Student: How does a small binder hold a surface where greasy, aromatic side chains sit right beside acidic ones? Oily groups gain from being buried away from water, while charged groups lose by it unless a partner offsets them. The target here is a zinc ribbon domain-containing protein from Duganella guangzhouensis, and the binder is a nanobody.
Target sequence: MRKCPSCAEVVKAEAVVCRFCQRELPAIEAPVKTQAQYEEEMLILMDKYSIFFDGFNYFYKKEKFPTFAAALEQAKAA
Starting nanobody sequence: DVQLQASGGGSVQAGGSLRLSCVASQNILTIFQMGWYRQVPGSQRERVALIRRDETNYAGSVEGRFTISRDNAKNSIYLQMNNLKPEDSAVYYCRAFTRRDYWGQGTQVTVSS

Modelled complex:
Amino acid sequence: MRKCPSCAEVVKAEAVVCRFCQRELPAIEAPVKTQAQYEEEMLILMDKYSIFFDGFNYFYKKEKFPTFAAALEQAKAA
Amino acid sequence: DVQLQASGGGSVQAGGSLRLSCVASQNILTIFQMGWYRQVPGSQRERVALIRRDETNYAGSVEGRFTISRDNAKNSIYLQMNNLKPEDSAVYYCRAFTRRDYWGQGTQVTVSS
Repeated sequence: MRKCPSCAEVVKAEAVVCRFCQRELPAIEAPVKTQAQYEEEMLILMDKYSIFFDGFNYFYKKEKFPTFAAALEQAKAA
Repeated sequence: DVQLQASGGGSVQAGGSLRLSCVASQNILTIFQMGWYRQVPGSQRERVALIRRDETNYAGSVEGRFTISRDNAKNSIYLQMNNLKPEDSAVYYCRAFTRRDYWGQGTQVTVSS
């Protein structure tokens, strides 16, 4: 759900025309990422946050994590 | 495909040193991460040291004794192993982490007490 910027009525997020004022709504971003794009983004983040992978676990400094998300959360909190 | 050739293994007495080398068939600047692993019979391969650009990561059991490094001109990484212990005895493998995993042939390290 989003508000129409012209009349402030609530409309569906995917609507292209506001049903209340009939004005065209701004396009919403609908990013669709492929598996390859997600993997590339992961490698960029591993490099940025100094996260290593040994084939089984992820490492930030001396801490071991079973998932990339956990390692990334720790690296961002530091 | 990346081909990796490991060398430099051998037998030494405890407290001794060895230097392992791994030569890659392509420019290692294009490889995201490289490293050394080791395996004793009946166990899984374990991380020894990892390198990415100027950053390194070591297993706790080798930190302070082993140093991973790289030479971009020779497309090689190295593992300097100092103050070797009998528990360091294993087959050592180099690995290139890309979109695929590439492993070198093992090189045996044997440390006698």

Tutor: Residues are numbered straight along each chain, not by an antibody scheme. Structures and outcomes alike are computed, not measured: each effect comes from comparing how a structure prediction model scores the interfaces. On the target, Leu43, Met46 and Asp47 lie on a helix, and Phe52, Phe53 and Asp54 on a nearby loop. In the starting model, the binder's Phe32 (CDR1) covers Leu43 and Met46, its Arg52 (CDR2) forms a salt bridge with Asp47, and its Phe97 (CDR3) rests on Phe53.

Student: Trial 1 pairs N57I in CDR2 with R99Q in CDR3. What do those two residues do beforehand, and what changes?

Tutor: The pair is a poorer predicted binder, so the starting design remains the current lead. Asn57 lies against target Phe52, and its side chain hydrogen-bonds to the backbone of Lys61; Arg99 only grazes Ala36. The model can't place the variant confidently, so its new contacts are unreadable. Isoleucine can't make Asn57's hydrogen bond, which may be part of the cost.

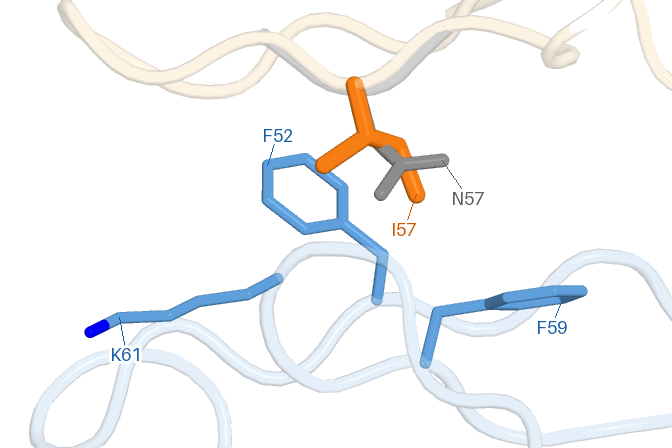
N57I, with the old side chain in gray, the new one in orange and target residues Phe52, Phe59 and Lys61 in blue; the variant is laid onto the earlier design's pose. These views use one predicted model apiece and draw its polar contacts as dashes; the description keeps to bonds found in a majority of the models.

Student: Trial 2 stays in CDR2 with I51T and R52Q. How does it compare?

Tutor: It is disfavored by the calculation, and the lead stands. Ile51 hardly meets Phe52, but Arg52 is busy: it has a salt bridge with Asp47, hydrogen bonds to the backbone of Met46 and Ile51, and packing against Phe52. No reliable pose emerges for the variant. Glutamine is polar but uncharged, so losing the attraction to Asp47 is a plausible reason.

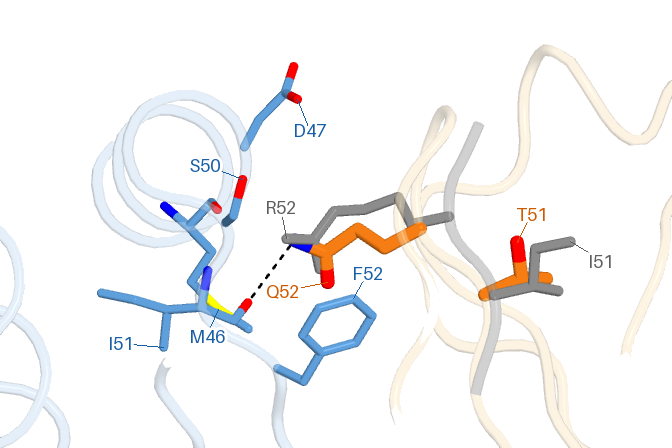
R52Q and I51T, shown near target residues Met46, Asp47, Ser50, Ile51 and Phe52.

Student: Trial 3 moves to CDR1, with L29S and F32N. Leu29 has no steady target contact, while Phe32 covers Leu43 and Met46. What does the swap do?

Tutor: This is a better predicted binder, and both mutations carry forward. Asn32 still packs on Leu43 and now hydrogen-bonds to Asp47; Ser29 makes no steady contact. Elsewhere, the binder's Arg47 gains a salt bridge with Asp54, while Arg53 loses one with Asp47. A polar side chain beside an acid probably helps, though the trial doesn't separate the two mutations.

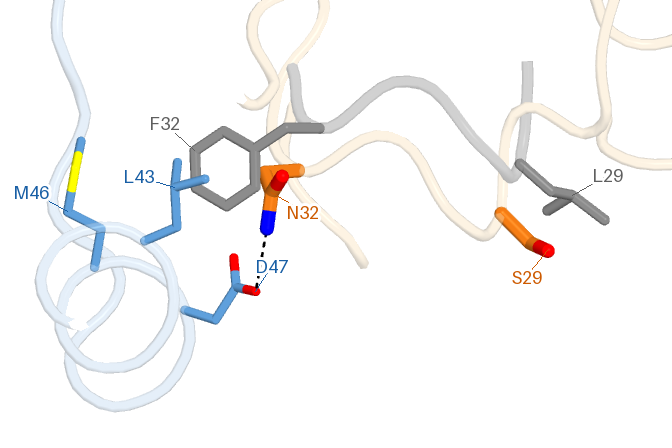
F32N and L29S, with target residues Leu43, Met46 and Asp47.

Student: Trial 4 tries N57L and F97Y. In the current lead, Asn57 touches Phe52 but no longer shows its hydrogen bond to Lys61, and Phe97 packs on Leu43, Met46 and Phe53.

Tutor: The pair is expected to help, and both changes are kept. Leu57 spreads over Phe52, Phe59 and the side chain of Lys62, whereas Tyr97 keeps the same three neighbors as Phe97. There are losses too: Arg47's salt bridge with Asp54 and Arg95's hydrogen bond to that residue's backbone. The wider greasy contact at 57 is a likely contributor, but it isn't isolated.

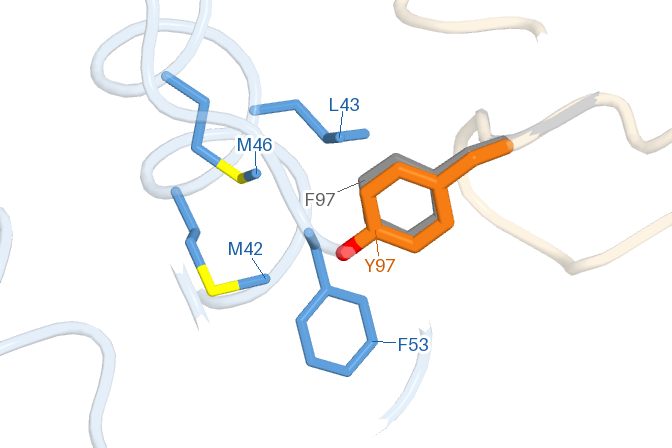
F97Y, with target residues Met42, Leu43, Met46 and Phe53.

Student: Trial 5 trims CDR2 with L50A and I51V. Leu50 packs on Phe52 and Asp54, and Ile51 still has only slight contact with Phe52. Does the trimming matter?

Tutor: A great deal: it is a far poorer predicted binder, and the lead is unchanged. The variant has no trustworthy pose to compare. Alanine is much smaller than leucine, so it probably leaves Phe52 less well covered.

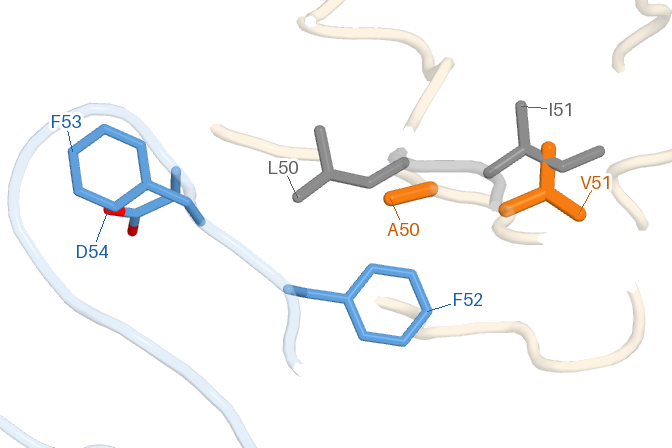
L50A and I51V, near target residues Phe52, Phe53 and Asp54.

Student: Trial 6 combines Q33R in CDR1 with R52F in CDR2. Gln33 packs on Phe52 and hydrogen-bonds to the backbone of Phe53; Arg52 keeps its salt bridge with Asp47. What follows?

Tutor: The calculation strongly disfavors it, so neither mutation is adopted. The new interface isn't modelled with confidence. Phenylalanine could meet the greasy neighbors but can't offset Asp47's charge, a reasonable inference for part of the loss. The effect of Arg33 can't be separated out.

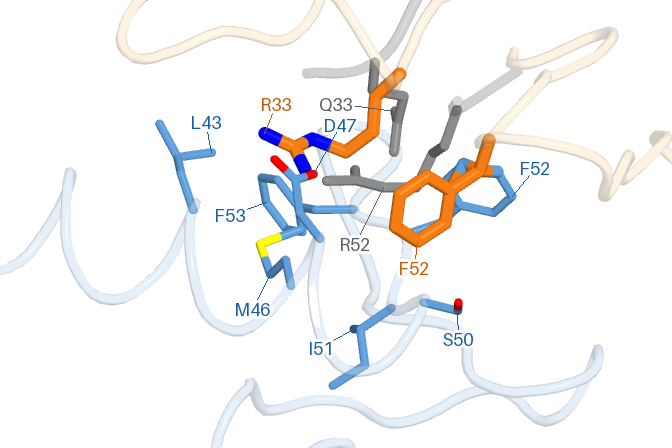
R52F and Q33R, near target residues Leu43, Met46, Asp47, Ser50, Ile51, Phe52 and Phe53.

Student: Trial 7 is N32H with T98L. Asn32 has its contact with Leu43 and its hydrogen bond to Asp47, and Thr98 in CDR3 just brushes Leu43.

Tutor: Together they are computed to be highly unfavorable, and the lead holds. The model doesn't settle on a dependable arrangement, and the old contacts don't explain so large a drop. Histidine can also hydrogen-bond, so that ability alone evidently doesn't secure a good result here.

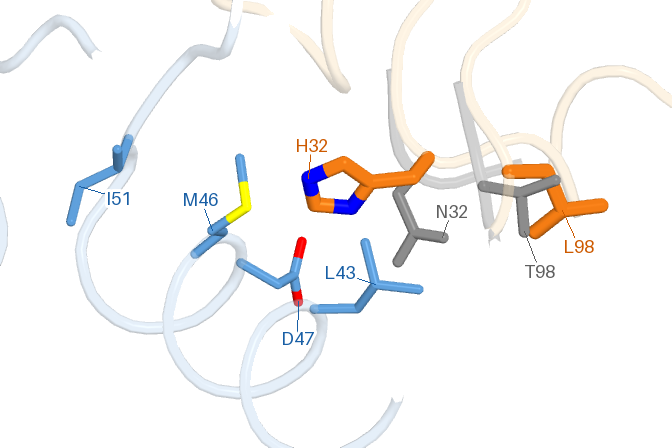
N32H and T98L, near target residues Leu43, Met46, Asp47 and Ile51.

Student: In trial 8, Q33F replaces the glutamine that reaches the backbone of Phe53, and R95T replaces a CDR3 arginine lightly touching Phe53, Asp54 and Gly55. Is more aromatic surface useful?

Tutor: Not in this pairing, which is expected to hurt badly; the lead stays put. The variant's pose is too uncertain to read. Phenylalanine has no side-chain group to replace glutamine's hydrogen bond, which may matter, but R95T could share the blame.

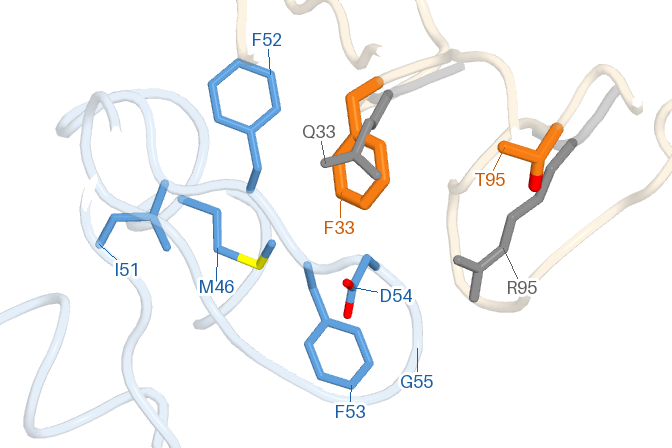
Q33F and R95T, near target residues Met46, Ile51, Phe52, Phe53, Asp54 and Gly55.

Student: Trial 9 makes two small changes: E55D in CDR2, where Glu55 packs on Ser50 and Phe52, and Y97F in CDR3, which returns position 97 to phenylalanine.

Tutor: The calculation favors this pair, and both mutations join the lead. Asp55 hydrogen-bonds to Ser50 and still packs on Phe52. Phe97 keeps Phe53 but gives up Leu43 and Met46, while Arg95 regains its hydrogen bond to the backbone of Asp54. The polar contacts gained may outweigh the packing lost; which mutation matters more is unresolved.

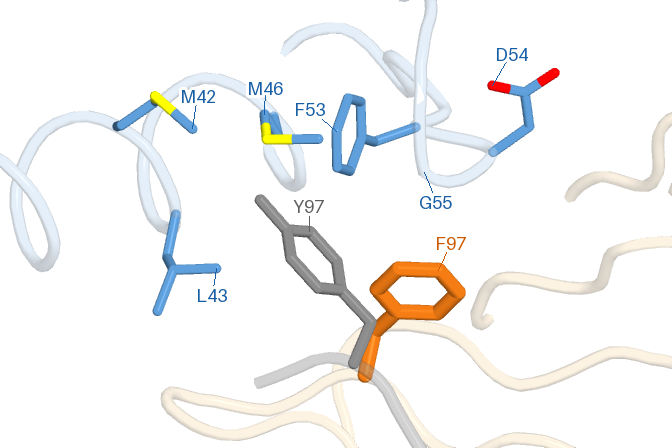
Y97F, with target residues Met42, Leu43, Met46, Phe53, Asp54 and Gly55.

Student: Trial 10 shortens two CDR2 side chains with R52T and D55S. What becomes of the salt bridge to Asp47 and the hydrogen bond to Ser50?

Tutor: The result is a far poorer predicted binder, and the lead is retained. No firm pose shows what replaces those contacts. Threonine is short and uncharged, so it can't form Arg52's salt bridge, a likely part of the penalty. What D55S adds is unknown.

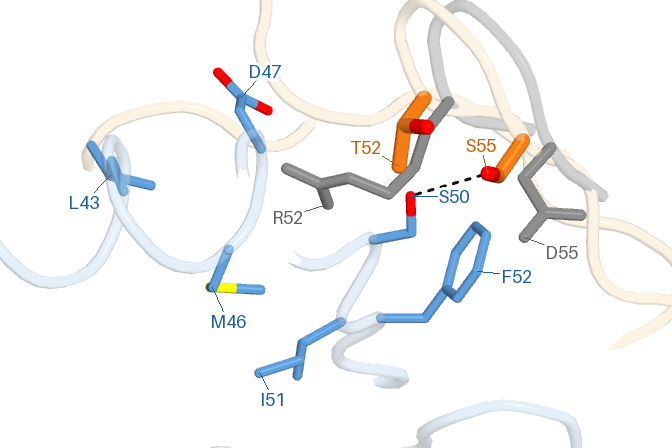
R52T and D55S, near target residues Leu43, Met46, Asp47, Ser50, Ile51 and Phe52.

Student: Trial 11 makes two positions greasy: N32L in CDR1 and R95I in CDR3. Their polar partners are Asp47 and the backbone of Asp54.

Tutor: That is computed to be strongly unfavorable, so both are dropped. This time the contacts can be read. Leu32 sits against Asp47 without a hydrogen bond, and Ile95 has no steady contact. Arg52 loses its salt bridge with Asp47, though Arg53 gains one, and Arg99 loses its salt bridge with Glu40. Leucine is a poor chemical match for an acid, which probably contributes.

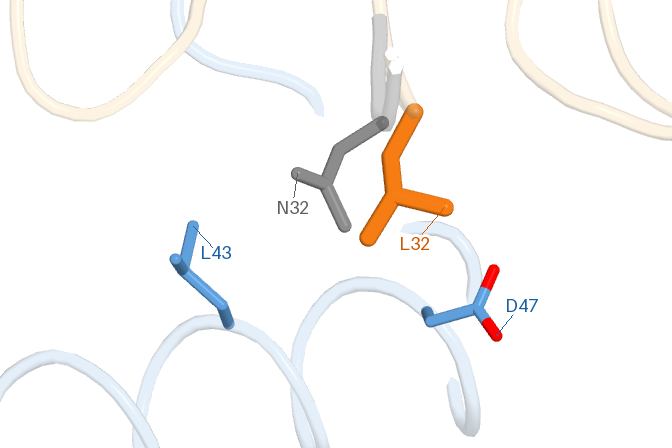
N32L, with target residues Leu43 and Asp47.

Student: Trial 12 tests L57F with R99Q. Leu57 covers Phe52, Phe59 and Lys62, and Arg99 now has a salt bridge with Glu40. Can an aromatic ring do leucine's job?

Tutor: This pair is a much poorer predicted binder, and the lead is kept. The question about the ring stays open, because the pose is unreliable and R99Q also removes a charge facing Glu40. That lost attraction is one possible reason.

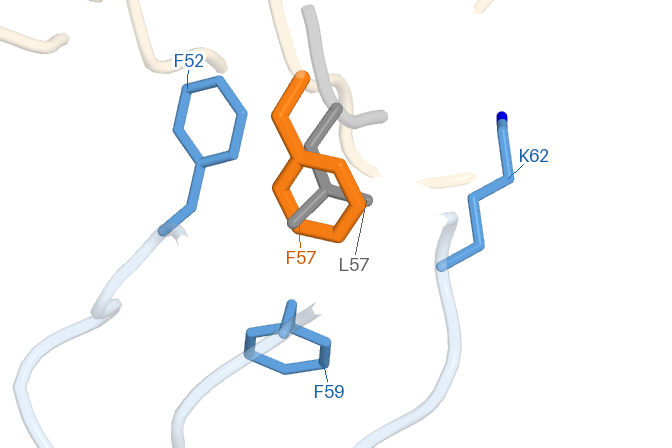
L57F, near target residues Phe52, Phe59 and Lys62.

Student: Trial 13 changes CDR3 twice: R95Q, at the arginine bonded to the backbone of Asp54, and F97M, at the phenylalanine resting on Phe53.

Tutor: It is a better predicted binder, and both mutations go forward. Met97 still packs on Phe53, while Gln95 has no steady contact. Arg99 trades its salt bridge with Glu40 for packing on Leu43. The contacts don't fully explain the gain, though methionine, being nonpolar, plausibly suits Phe53.

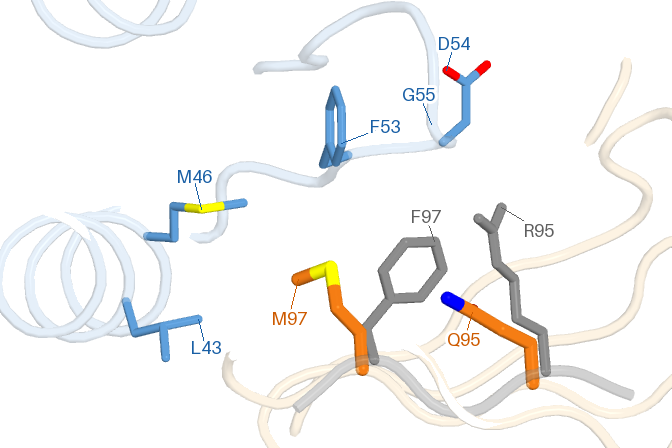
F97M and R95Q, with target residues Leu43, Met46, Phe53, Asp54 and Gly55.

Student: Trial 14 puts greasy side chains at two charged CDR2 positions: R52F and D55V. Arg52 pairs with Asp47, and Asp55 packs on Phe52.

Tutor: The change is heavily disfavored by the calculation; the lead doesn't move. No clear pose is available. Removing the positive charge opposite Asp47 is again a likely factor, with D55V's share unknown.

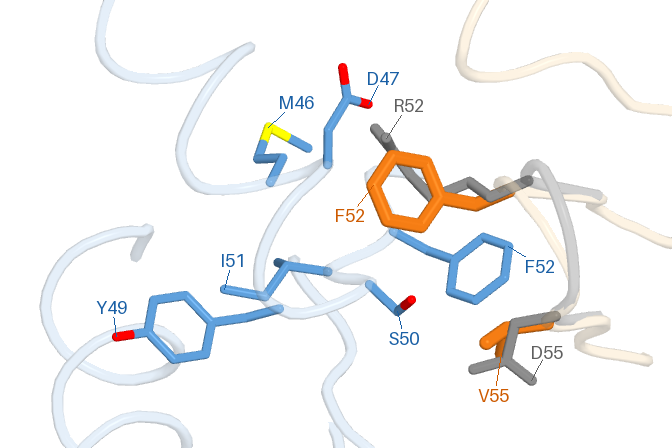
R52F and D55V, laid onto the earlier design's pose, near target residues Met46, Asp47, Tyr49, Ser50, Ile51 and Phe52.

Student: Trial 15 enlarges Ile51, which barely reaches Phe52, with I51F, and replaces Arg52 through R52L.

Tutor: The two are expected to hurt severely, and neither is carried on. The predicted placement is too doubtful for a contact comparison. Leucine, like phenylalanine, can't pair with Asp47, which may account for some of the loss. I51F isn't tested separately.

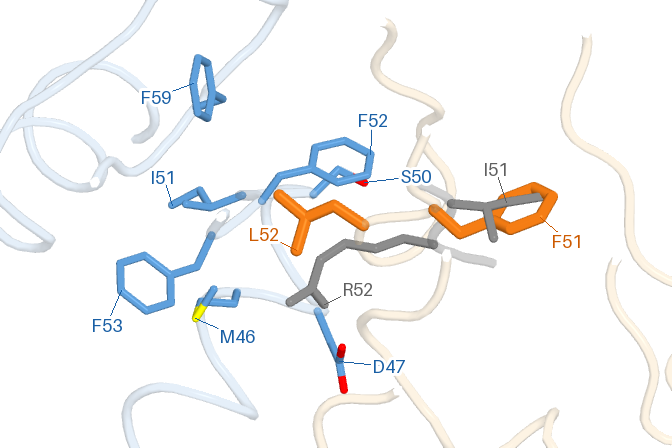
R52L and I51F, laid onto the earlier design's pose, near target residues Met46, Asp47, Ser50, Ile51, Phe52, Phe53 and Phe59.

Student: Trial 16 keeps the positive charge with R52K but strips a side chain away with L50G. Does lysine hold on to Asp47?

Tutor: It does, yet the pair is a far poorer predicted binder, so the lead remains. Lys52 keeps the salt bridge and the hydrogen bond to the backbone of Ile51, but not the packing on Met46. Gly50 hardly touches Phe52, and Arg47 loses its salt bridge with Asp54. Glycine has no side chain to cover Phe52, a probable source of the loss.

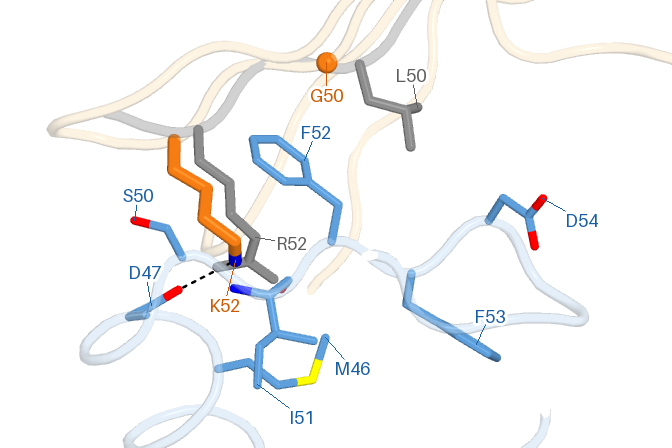
R52K and L50G, with target residues Met46, Asp47, Ser50, Ile51, Phe52, Phe53 and Asp54.

Student: Trial 17 joins N32S and R52L, so both binder residues that engage Asp47 change at once.

Tutor: That is computed to be very unfavorable, and the lead is untouched. The model offers no settled pose. Leucine can't supply the charge that Asp47 attracts, which fits the loss, although Ser32 may add to it.

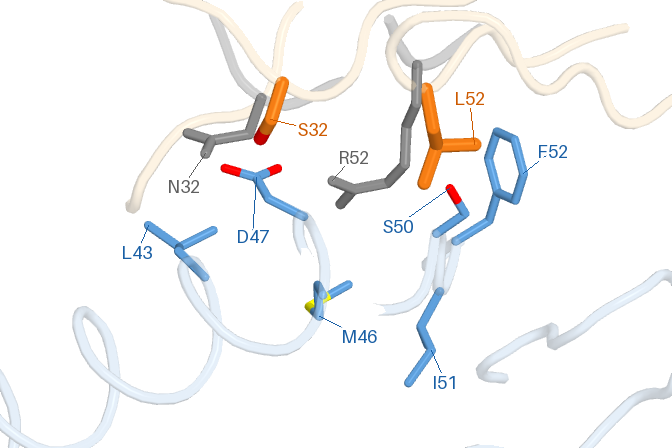
R52L and N32S, laid onto the earlier design's pose, near target residues Leu43, Met46, Asp47, Ser50, Ile51 and Phe52.

Student: Trial 18 uses R52K again, now with L50F, so position 50 gets a larger side chain.

Tutor: The calculation finds it neither better nor poorer, about level with the lead, which therefore stays. Phe50 packs on Phe52 and Asp54 as Leu50 does, and Lys52 keeps its salt bridge with Asp47. Arg47 loses its contacts with Asp54. The shared size and greasiness of leucine and phenylalanine may explain the even result.

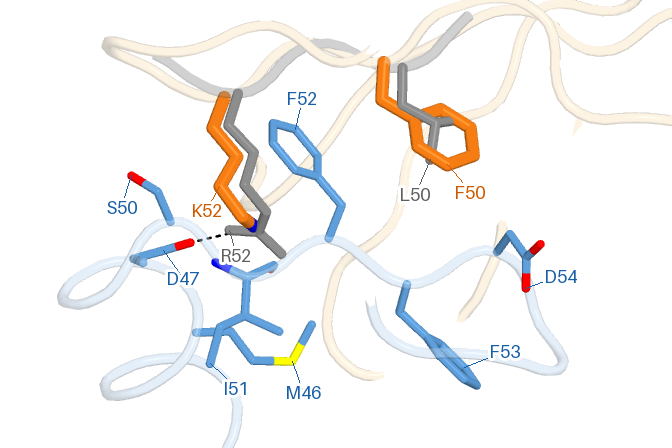
R52K and L50F, with target residues Met46, Asp47, Ser50, Ile51, Phe52, Phe53 and Asp54.

Student: Which design comes out best overall?

Tutor: The one from trial 13, carrying L29S, F32N, E55D, N57L, R95Q and F97M. It is a far better predicted binder than the start, with an interface modelled at moderate confidence. Whether it really binds is unknown.
Final nanobody sequence: DVQLQASGGGSVQAGGSLRLSCVASQNISTINQMGWYRQVPGSQRERVALIRRDDTLYAGSVEGRFTISRDNAKNSIYLQMNNLKPEDSAVYYCQAMTRRDYWGQGTQVTVSS

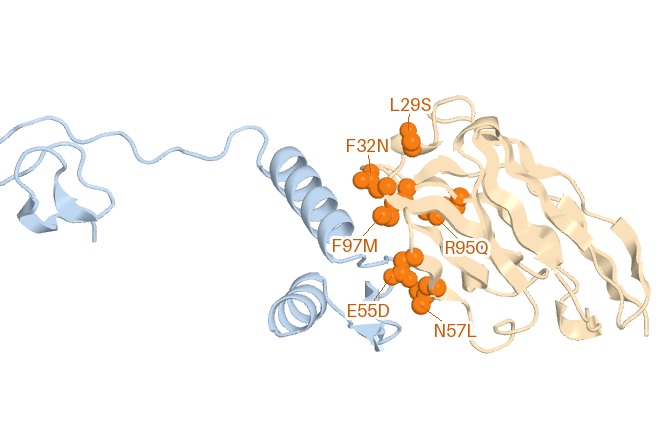
The whole final complex, with the target in pale blue, the binder in pale orange and the side chains that differ from the start as orange spheres.

Student: So what does this target want from a binder?

Tutor: The predictions favor a positive charge at binder position 52, facing Asp47. Every uncharged replacement there falls in a losing pair, while lysine holds level when position 50 is phenylalanine. Position 50 itself favors a large greasy side chain over Phe52; alanine and glycine both appear in heavy losses.

At position 32, asparagine beside Leu43 and Asp47 is favored, and histidine, leucine and serine all sit in losing pairs. Gln33, touching Phe52 and the backbone of Phe53, is best kept, since arginine and phenylalanine fare badly in combination. Leucine at 57 suits the patch formed by Phe52, Phe59 and Lys62. Position 97 needs a sizeable, largely nonpolar side chain against Phe53: phenylalanine, tyrosine and methionine all appear in winning pairs.

Some lessons stay tentative. Aspartate at 55 looks preferable to serine or valine, but those two arrive alongside the loss of Arg52. R99Q occurs only in losing pairs, so keeping Arg99 is prudent, even though its salt bridge with Glu40 seems dispensable. Above all, avoid giving up the charge opposite Asp47 or the bulk over Phe52. Since the mutations come in pairs, testing them singly would show which ones truly matter.